# Mutating a Minibinder Against a LuxR Family Protein

A phenylalanine juts from a helix of our target, a LuxR family regulatory protein from Paludibacter, and meets two helices of a 70-residue minibinder.

Target sequence: MLKDRKIAVITSHFLEGRGLCSLLTENFSGIGIRLLTSPVELSDSECNSCDLFLVSADLFVLHFEYLLPRKNKVVVFGNTFSAELQHSSLPFLNVNTSESDFVKQIDNLLNKSISQDNNDGLTVRETEVLTLVAKGLLNKEIADQLGISLHTVISHRKNIASKLGIKTVSGFTMYAAMNGLISLS

Starting binder: DDIREELDRLLEELDRAIDRFEAKHGHEGADDFELIYDVLAELAKKEDDPEVIINAAREVLRMLEAALRQ

Co-folded model of the target and the binder:
């Protein structure tokens, strides 16, 4: 059962902000979005209820005193980031990627609270998708259950297939059973 | 060019101030300032308007210098 998720999108660039809001609404059912130019526009209650602060790099720096105490919820987006930043305590998202890859990264971040204890480098969300495929759910059913778009499910499955070298549903089912994600009766 | 040189100088000064902060106050707060430094340095490589980055760097430096006087 998915809860309604809330994202604060913080950017000074109008088109970027509108584009992000549209993309998120199209790909995450029931998502609440606040589009802001400054994080201080949020009340304390709104701030506490947010699952993610999606912040442009320039505004992250400008509002660092507000954002640093809340850094466990902060994701910084922008152009290509150096490898040093990619190893930092904060996630950095590159906007120069495909729409589906960007949405997949957001989905992974919204669900990262569970330990990434997978056998082959699958994210928490990828493991959930694999498990539902192995249980026989159709892509549309998976999308409905996880509150994501059909395209996002397909993107996760392509990434799972690439990571595991498996191309078939029966292969996914066997993998899931061997790794204890499902039970074969 | 002169603006780029000022930005580079501010970033070097900021890096030194972070080292002094760490020596005096320990790692916890210094890690946060190091993160800010890394983002500033990345923006400095690609930002068309470095004045915003310079202003942010000066503000961070003022805060570090105030903390060092404590």
């Amino acid at each position: 059962m998915l809860k309604d998720r809330k994202i604060a999108v913080i950017t000074s660039h109008f088109l970027e902000g509108r584009g992000l809001c549209s993309l998120l609404t199209e790909n995450f059912s029931g998502i609440g979005i606040r589009l802001l130019t400054s994080p201080v526009e949020l009340s304390d209650s709104e701030c506490n209820s947010c699952d993610l602060f999606l912040v442009s790099a320039d505004l992250f720096v400008l509002h660092f005193e507000y954002l640093l105490p809340r850094k466990n919820k902060v994701v910084v987006f922008g152009n290509t980031f150096s490898a040093e930043l990619q190893h930092s305590s904060l996630p950095f998202l590159n906007v120069n990627t495909s729409e589906s890859d960007f949405v997949k990264q957001i989905d992974n971040l919204l669900n990262k609270s569970i330990s990434q204890d997978n056998n082959d480098g699958l994210t928490v969300r990828e493991t959930e998708v694999l498990t539902l495929v192995a249980k026989g759910l159709l892509n549309k059913e998976i999308a409905d259950q996880l509150g994501i778009s059909l395209h996002t499910v397909i993107s996760h499955r392509k990434n799972i297939a690439s990571k595991l070298g498996i191309k078939t549903v029966s292969g996914f089912t066997m993998y899931a059973a061997m790794n204890g994600l499902i039970s074969l009766s | 060019d002169d603006i780029r040189e000022e930005l580079d100088r501010l970033l070097e000064e900021l890096d030194r101030a972070i080292d002094r902060f760490e020596a005096k106050h320990g790692h916890e707060g210094a890690d946060d300032f190091e993160l800010i430094y890394d983002v500033l340095a990345e923006l400095a490589k690609k930002e068309d308007d470095p004045e915003v980055i310079i202003n942010a760097a000066r503000e961070v430096l003022r805060m570090l210098e105030a903390a060092l006087r404590q």

That phenylalanine is the target's F64. Every structure here is computed, and every effect on binding reflects a prediction model's assessment of the interface rather than a measurement. Each variant mutates the binder and is compared with the baseline, the best design so far.

## D32->N and V39->N

Q: Binder D32 forms a salt bridge with target K71, while V39 nestles among the target's A57, F60, V61 and F92. What if both become asparagine?

A: The variant is predicted to bind far worse and is dropped. The model cannot place it reliably. Losing a charge pair and burying a polar amide are both plausible causes.

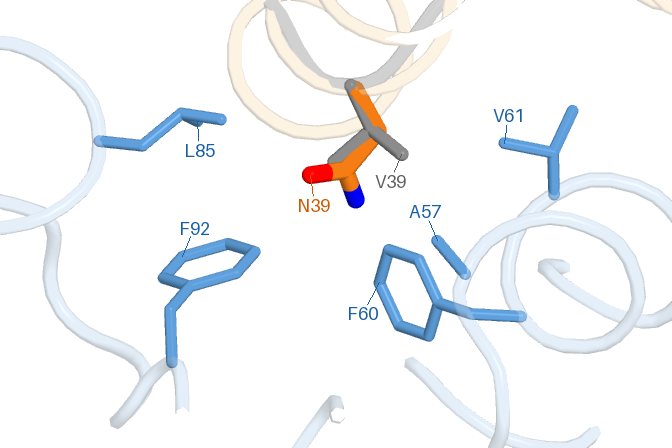
V39->N laid onto the earlier pose, with the old side chain gray, the new one orange, and target A57, F60, V61 and F92 blue. Here and below, any dashes link polar atoms that lie close in one sampled model; some don't hold up in repeat predictions, and the text doesn't count them.

## H25->Y and A67->L

Q: Neither H25 nor A67 touches the target consistently. What do larger side chains do?

A: They are predicted to improve binding, and both enter the baseline. The pose shifts, with Y25 reaching target S170 and M174, and L67 meeting M174 and L184. Together they probably engage a second hydrophobic patch.

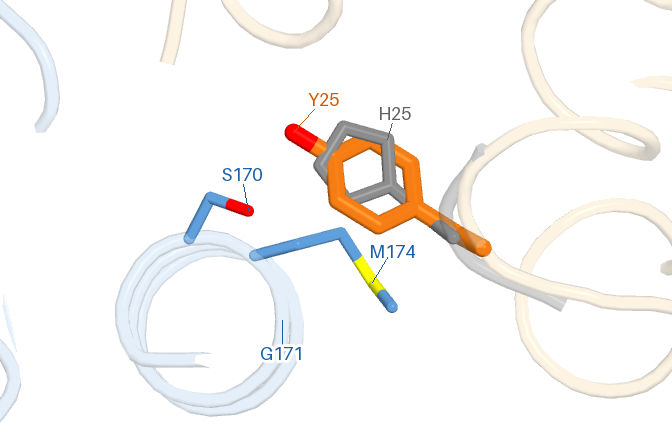
H25->Y near target S170, G171 and M174, with the old binder laid onto the new pose.

## D38->G and E59->A

Q: D38 rests on target L85, near the like-charged E84, and E59 grazes target F64. What happens without these acids?

A: The pair is expected to hurt, so the baseline stands. A59 settles against F64, but G38 hardly reaches L85. Glycine may destabilize the helix, outweighing any relief from repulsion.

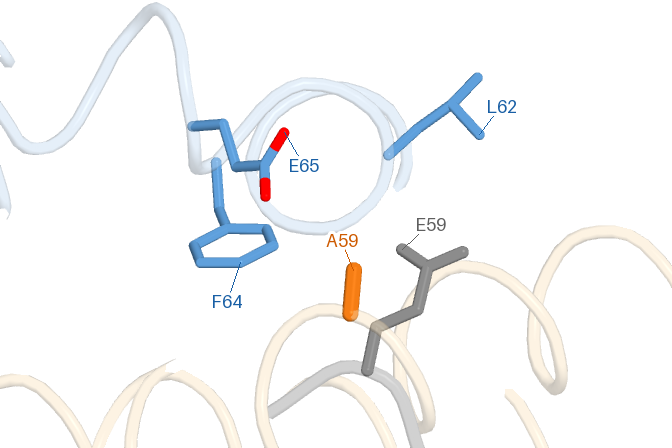
E59->A beside target L62, F64 and E65.

## L35->F

Q: L35, on the binder's second helix, touches target S88, L90 and F92. How does phenylalanine fare?

A: It is predicted to bind better and is kept. F35 retains those partners and adds target F60, V76 and L85, suggesting that the ring fills a hydrophobic pocket more completely.

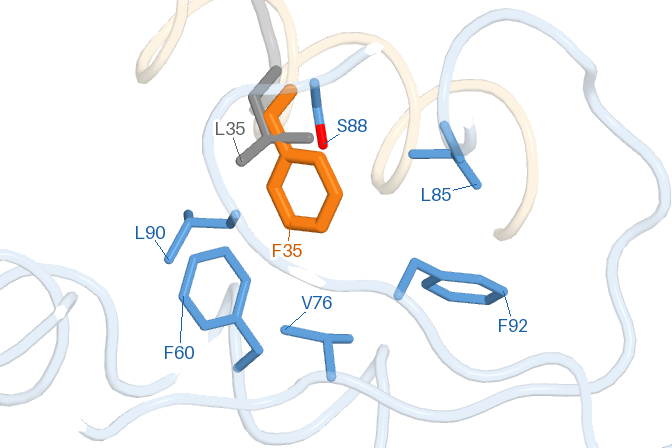
L35->F among target F60, V76, L85, S88, L90 and F92.

## V39->L and E59->A

Q: V39 now contacts target A57 and V61, while E59 lies against target F64, near E65. What do leucine and alanine change?

A: Predicted binding is about level, and neither is kept. L39 trades A57 for target F60, V76, L85 and F92, while A59 stays on F64. The contacts don't explain the lack of gain.

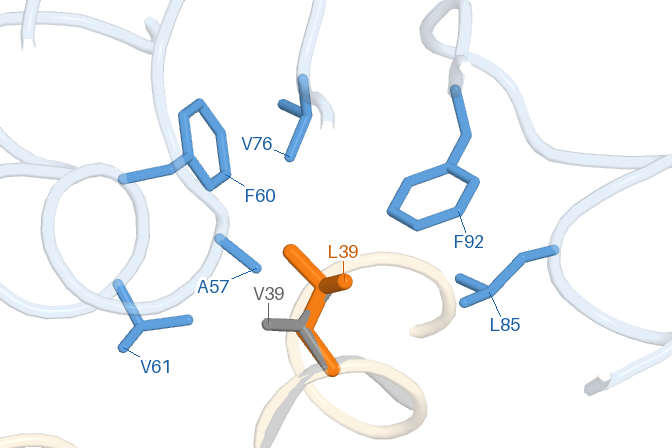
V39->L among target A57, F60, V61, V76, L85 and F92.

## L40->A and M63->V

Q: L40 leans on target V61, and M63 on target F64. What if both are shortened?

A: Binding becomes less likely, by the model, so both revert. A40 only brushes V61, while V63 touches F64 and E65. Lost packing or valine's poor fit in helices could be responsible.

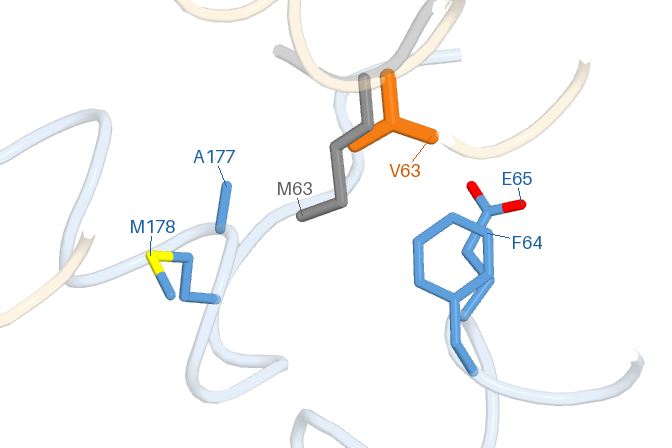
M63->V near target F64, E65, A177 and M178.

## E42->Y and K46->R

Q: E42 and K46 hydrogen bond to a target loop, at T80 and N79 respectively. How do tyrosine and arginine compare?

A: They are expected to help, and both carry forward. Y42 spreads over target A57, G78, N79, T80 and F92 and hydrogen bonds to the N79 backbone. R46 has no lasting partner. The ring is a tempting explanation, but neither mutation is tested alone.

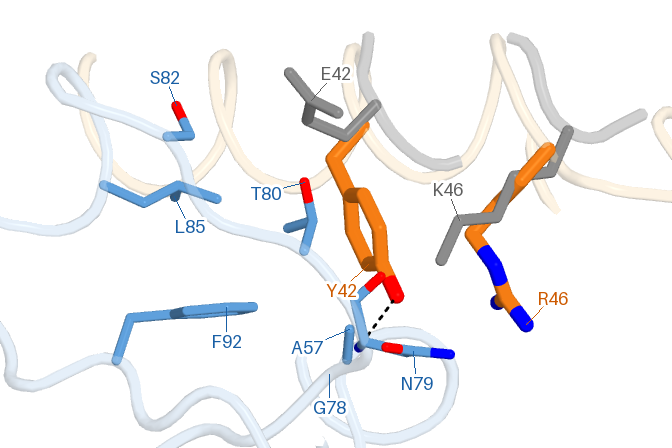
E42->Y and K46->R by target A57, G78, N79, T80 and F92.

## L43->R and V60->N

Q: L43 covers target A57, D58 and V61, and V60 touches target F64. What do polar replacements do?

A: They are predicted to impair binding and are discarded. R43 forms a salt bridge with D58, and N60 hydrogen bonds to the V61 backbone, but these probably fail to repay the lost hydrophobic contact.

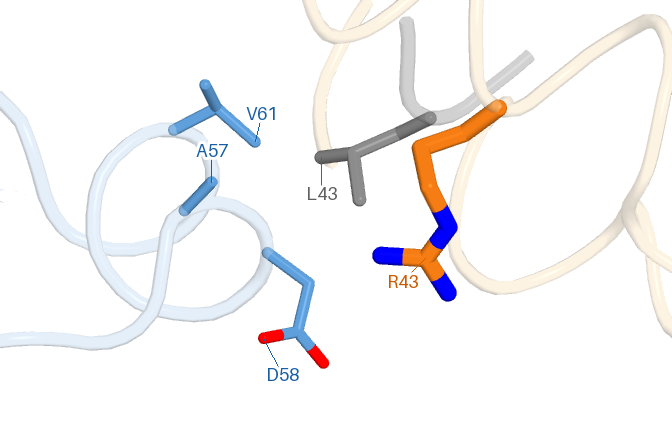
L43->R beside target A57, D58 and V61.

## F33->L

Q: Binder F33 sits against target M178. What happens with leucine there?

A: This variant is predicted to bind worse, so F33 stays. L33 still meets M178, but binder Y25 loses target M174 and binder F35 loses target F92. The ring may help position the surrounding interface.

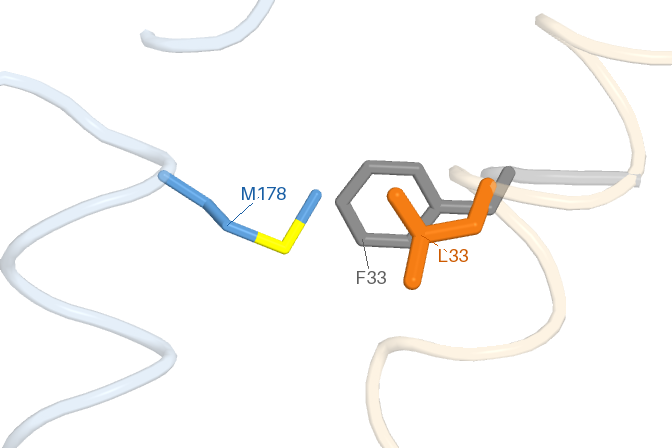
F33->L next to target M178.

## Y42->D and M63->Y

Q: Y42 lines the target loop around N79, and M63 touches target F64. What if one site loses a tyrosine and the other gains one?

A: The model expects little difference, and the baseline holds. D42 hydrogen bonds to target T80, while Y63 contacts F64 and E65 and bonds to the target's A177 backbone. The effects may cancel, or both may be small.

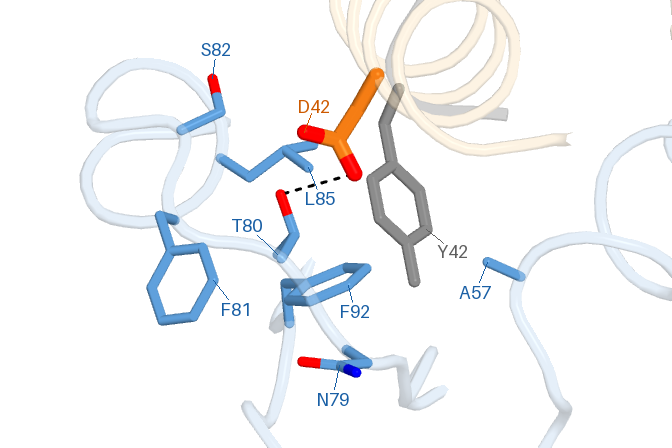
Y42->D near target N79, T80, S82 and L85.

## M63->Q

Q: M63, on the binder's third helix, rests on target F64. How does glutamine compare?

A: It is expected to hurt and is not kept. Q63 retains F64 and hydrogen bonds to target E65, but binder Y25 loses target G171 and M174. An amide may suit the aromatic neighbor less than methionine does.

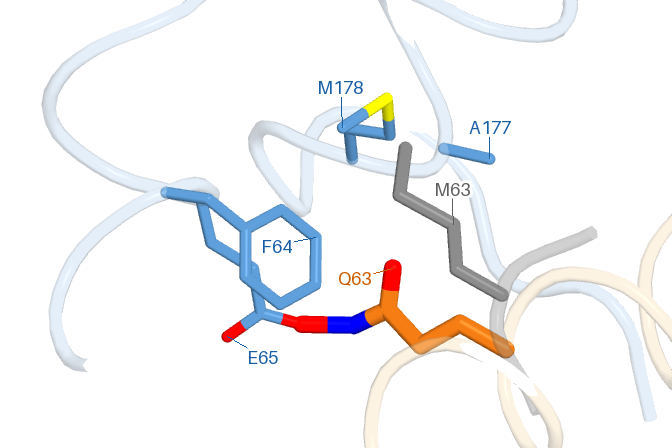
M63->Q near target F64, E65, A177 and M178.

## A56->G and M63->Y

Q: A56 touches target V61, and M63 target F64. What comes of pairing glycine with tyrosine?

A: Predicted binding barely moves, leaving the baseline in place. G56 nearly loses V61, while Y63 again bonds to the target's A177 backbone. A cost from glycine could be masking a benefit from tyrosine.

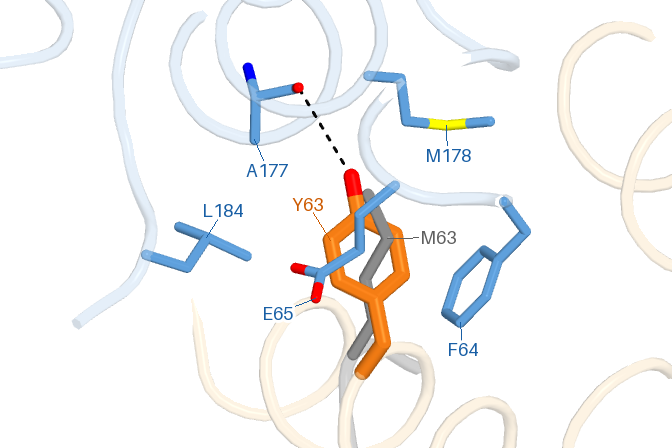
M63->Y near target F64, E65, A177 and L184.

## G29->A, M63->Y and Q70->L

Q: G29 skims target M178, M63 meets target F64, and the terminal Q70 touches target S170 and T173. What if all three change?

A: The trio is predicted to improve binding and becomes the baseline. A29 meets target M174, and L70 adds M174 and L184. Y63 contacts target F64, E65 and L184 and bonds to the A177 backbone. Fuller hydrophobic coverage is a likely reason, though no single mutation can take credit.

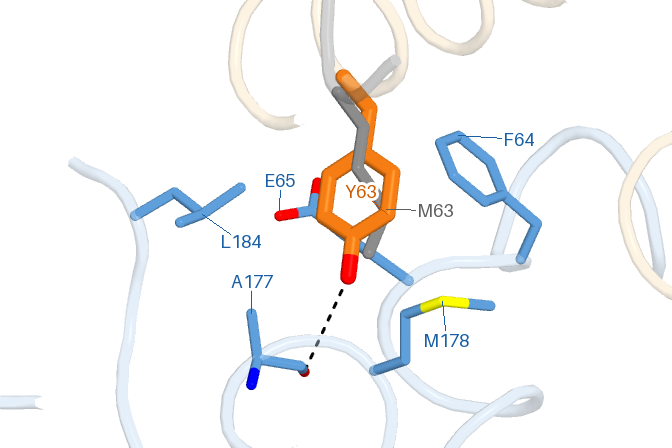
M63->Y among target F64, E65, A177, M178 and L184.

## L43->M and E59->A

Q: L43 spans target A57, D58 and V61, while E59 hardly reaches target F64. How do methionine and alanine fare?

A: The variant is less likely to bind, by the model, and is set aside. M43 keeps only D58, and A59 remains marginal. Leucine's branched shape probably fits this spot better.

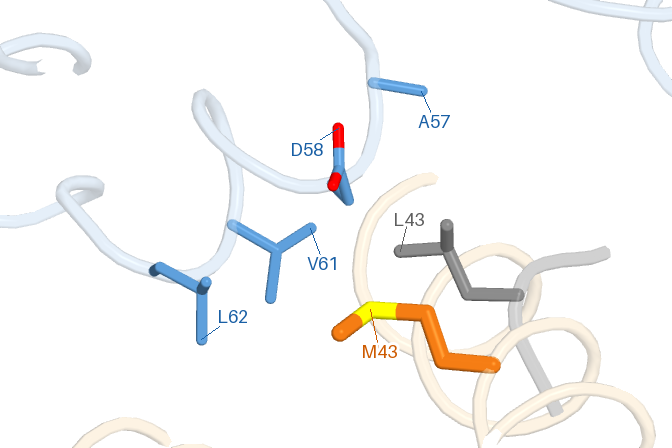
L43->M beside target A57, D58, V61 and L62.

## E28->P and Y42->D

Q: E28 has no regular target partner, whereas Y42 covers the target's N79 loop, A57, L85 and F92. What do proline and aspartate do?

A: Binding is predicted to stay much the same, and neither is adopted. P28 makes no stable contact, and D42 only grazes target T80 and S82. The contacts don't explain why losing the ring is tolerated.

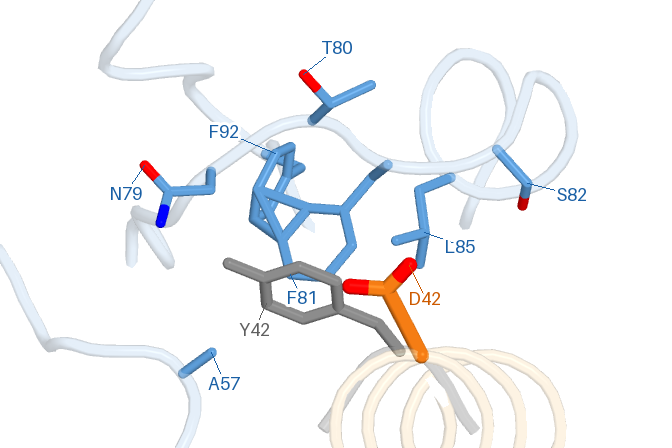
Y42->D near target A57, N79, T80, S82, L85 and F92.

## What this target wants

The best design carries H25->Y, G29->A, L35->F, E42->Y, K46->R, M63->Y, A67->L and Q70->L, and is predicted to bind far better than the start.

Final sequence: DDIREELDRLLEELDRAIDRFEAKYGHEAADDFEFIYDVLAYLAKREDDPEVIINAAREVLRYLEALLRL

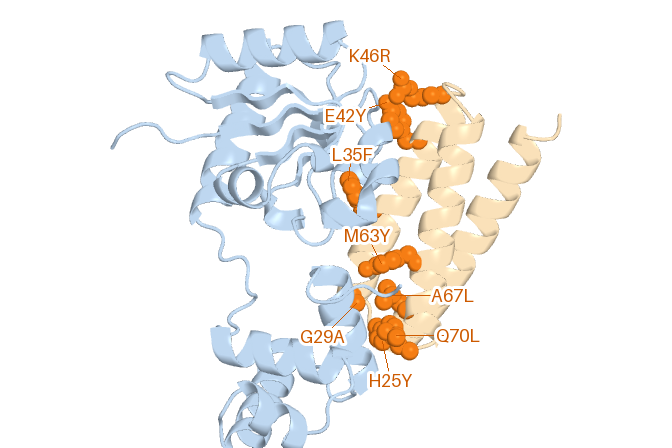
The final complex, with the target pale blue, the binder pale orange and mutated side chains as orange spheres.

The predictions favor covering two hydrophobic patches. Around target F60, V61, F64 and F92, they favor an aromatic ring at binder position 35, alongside aliphatic I36, V39, L40, L43 and V60. Binder D32 borders this patch with a salt bridge to target K71.

Around target M174, M178 and L184, they favor binder F33 over leucine, together with Y25, A29, L67 and L70, which arrive in combinations. Binder Y63 links the patches. Position 42 looks more forgiving than its broad contact suggests.

The predictions disfavor variants that put polar side chains such as asparagine, arginine or glutamine on the first patch, even when new hydrogen bonds or salt bridges form. They also suggest caution about shortening interface side chains or placing glycine within a contacting helix.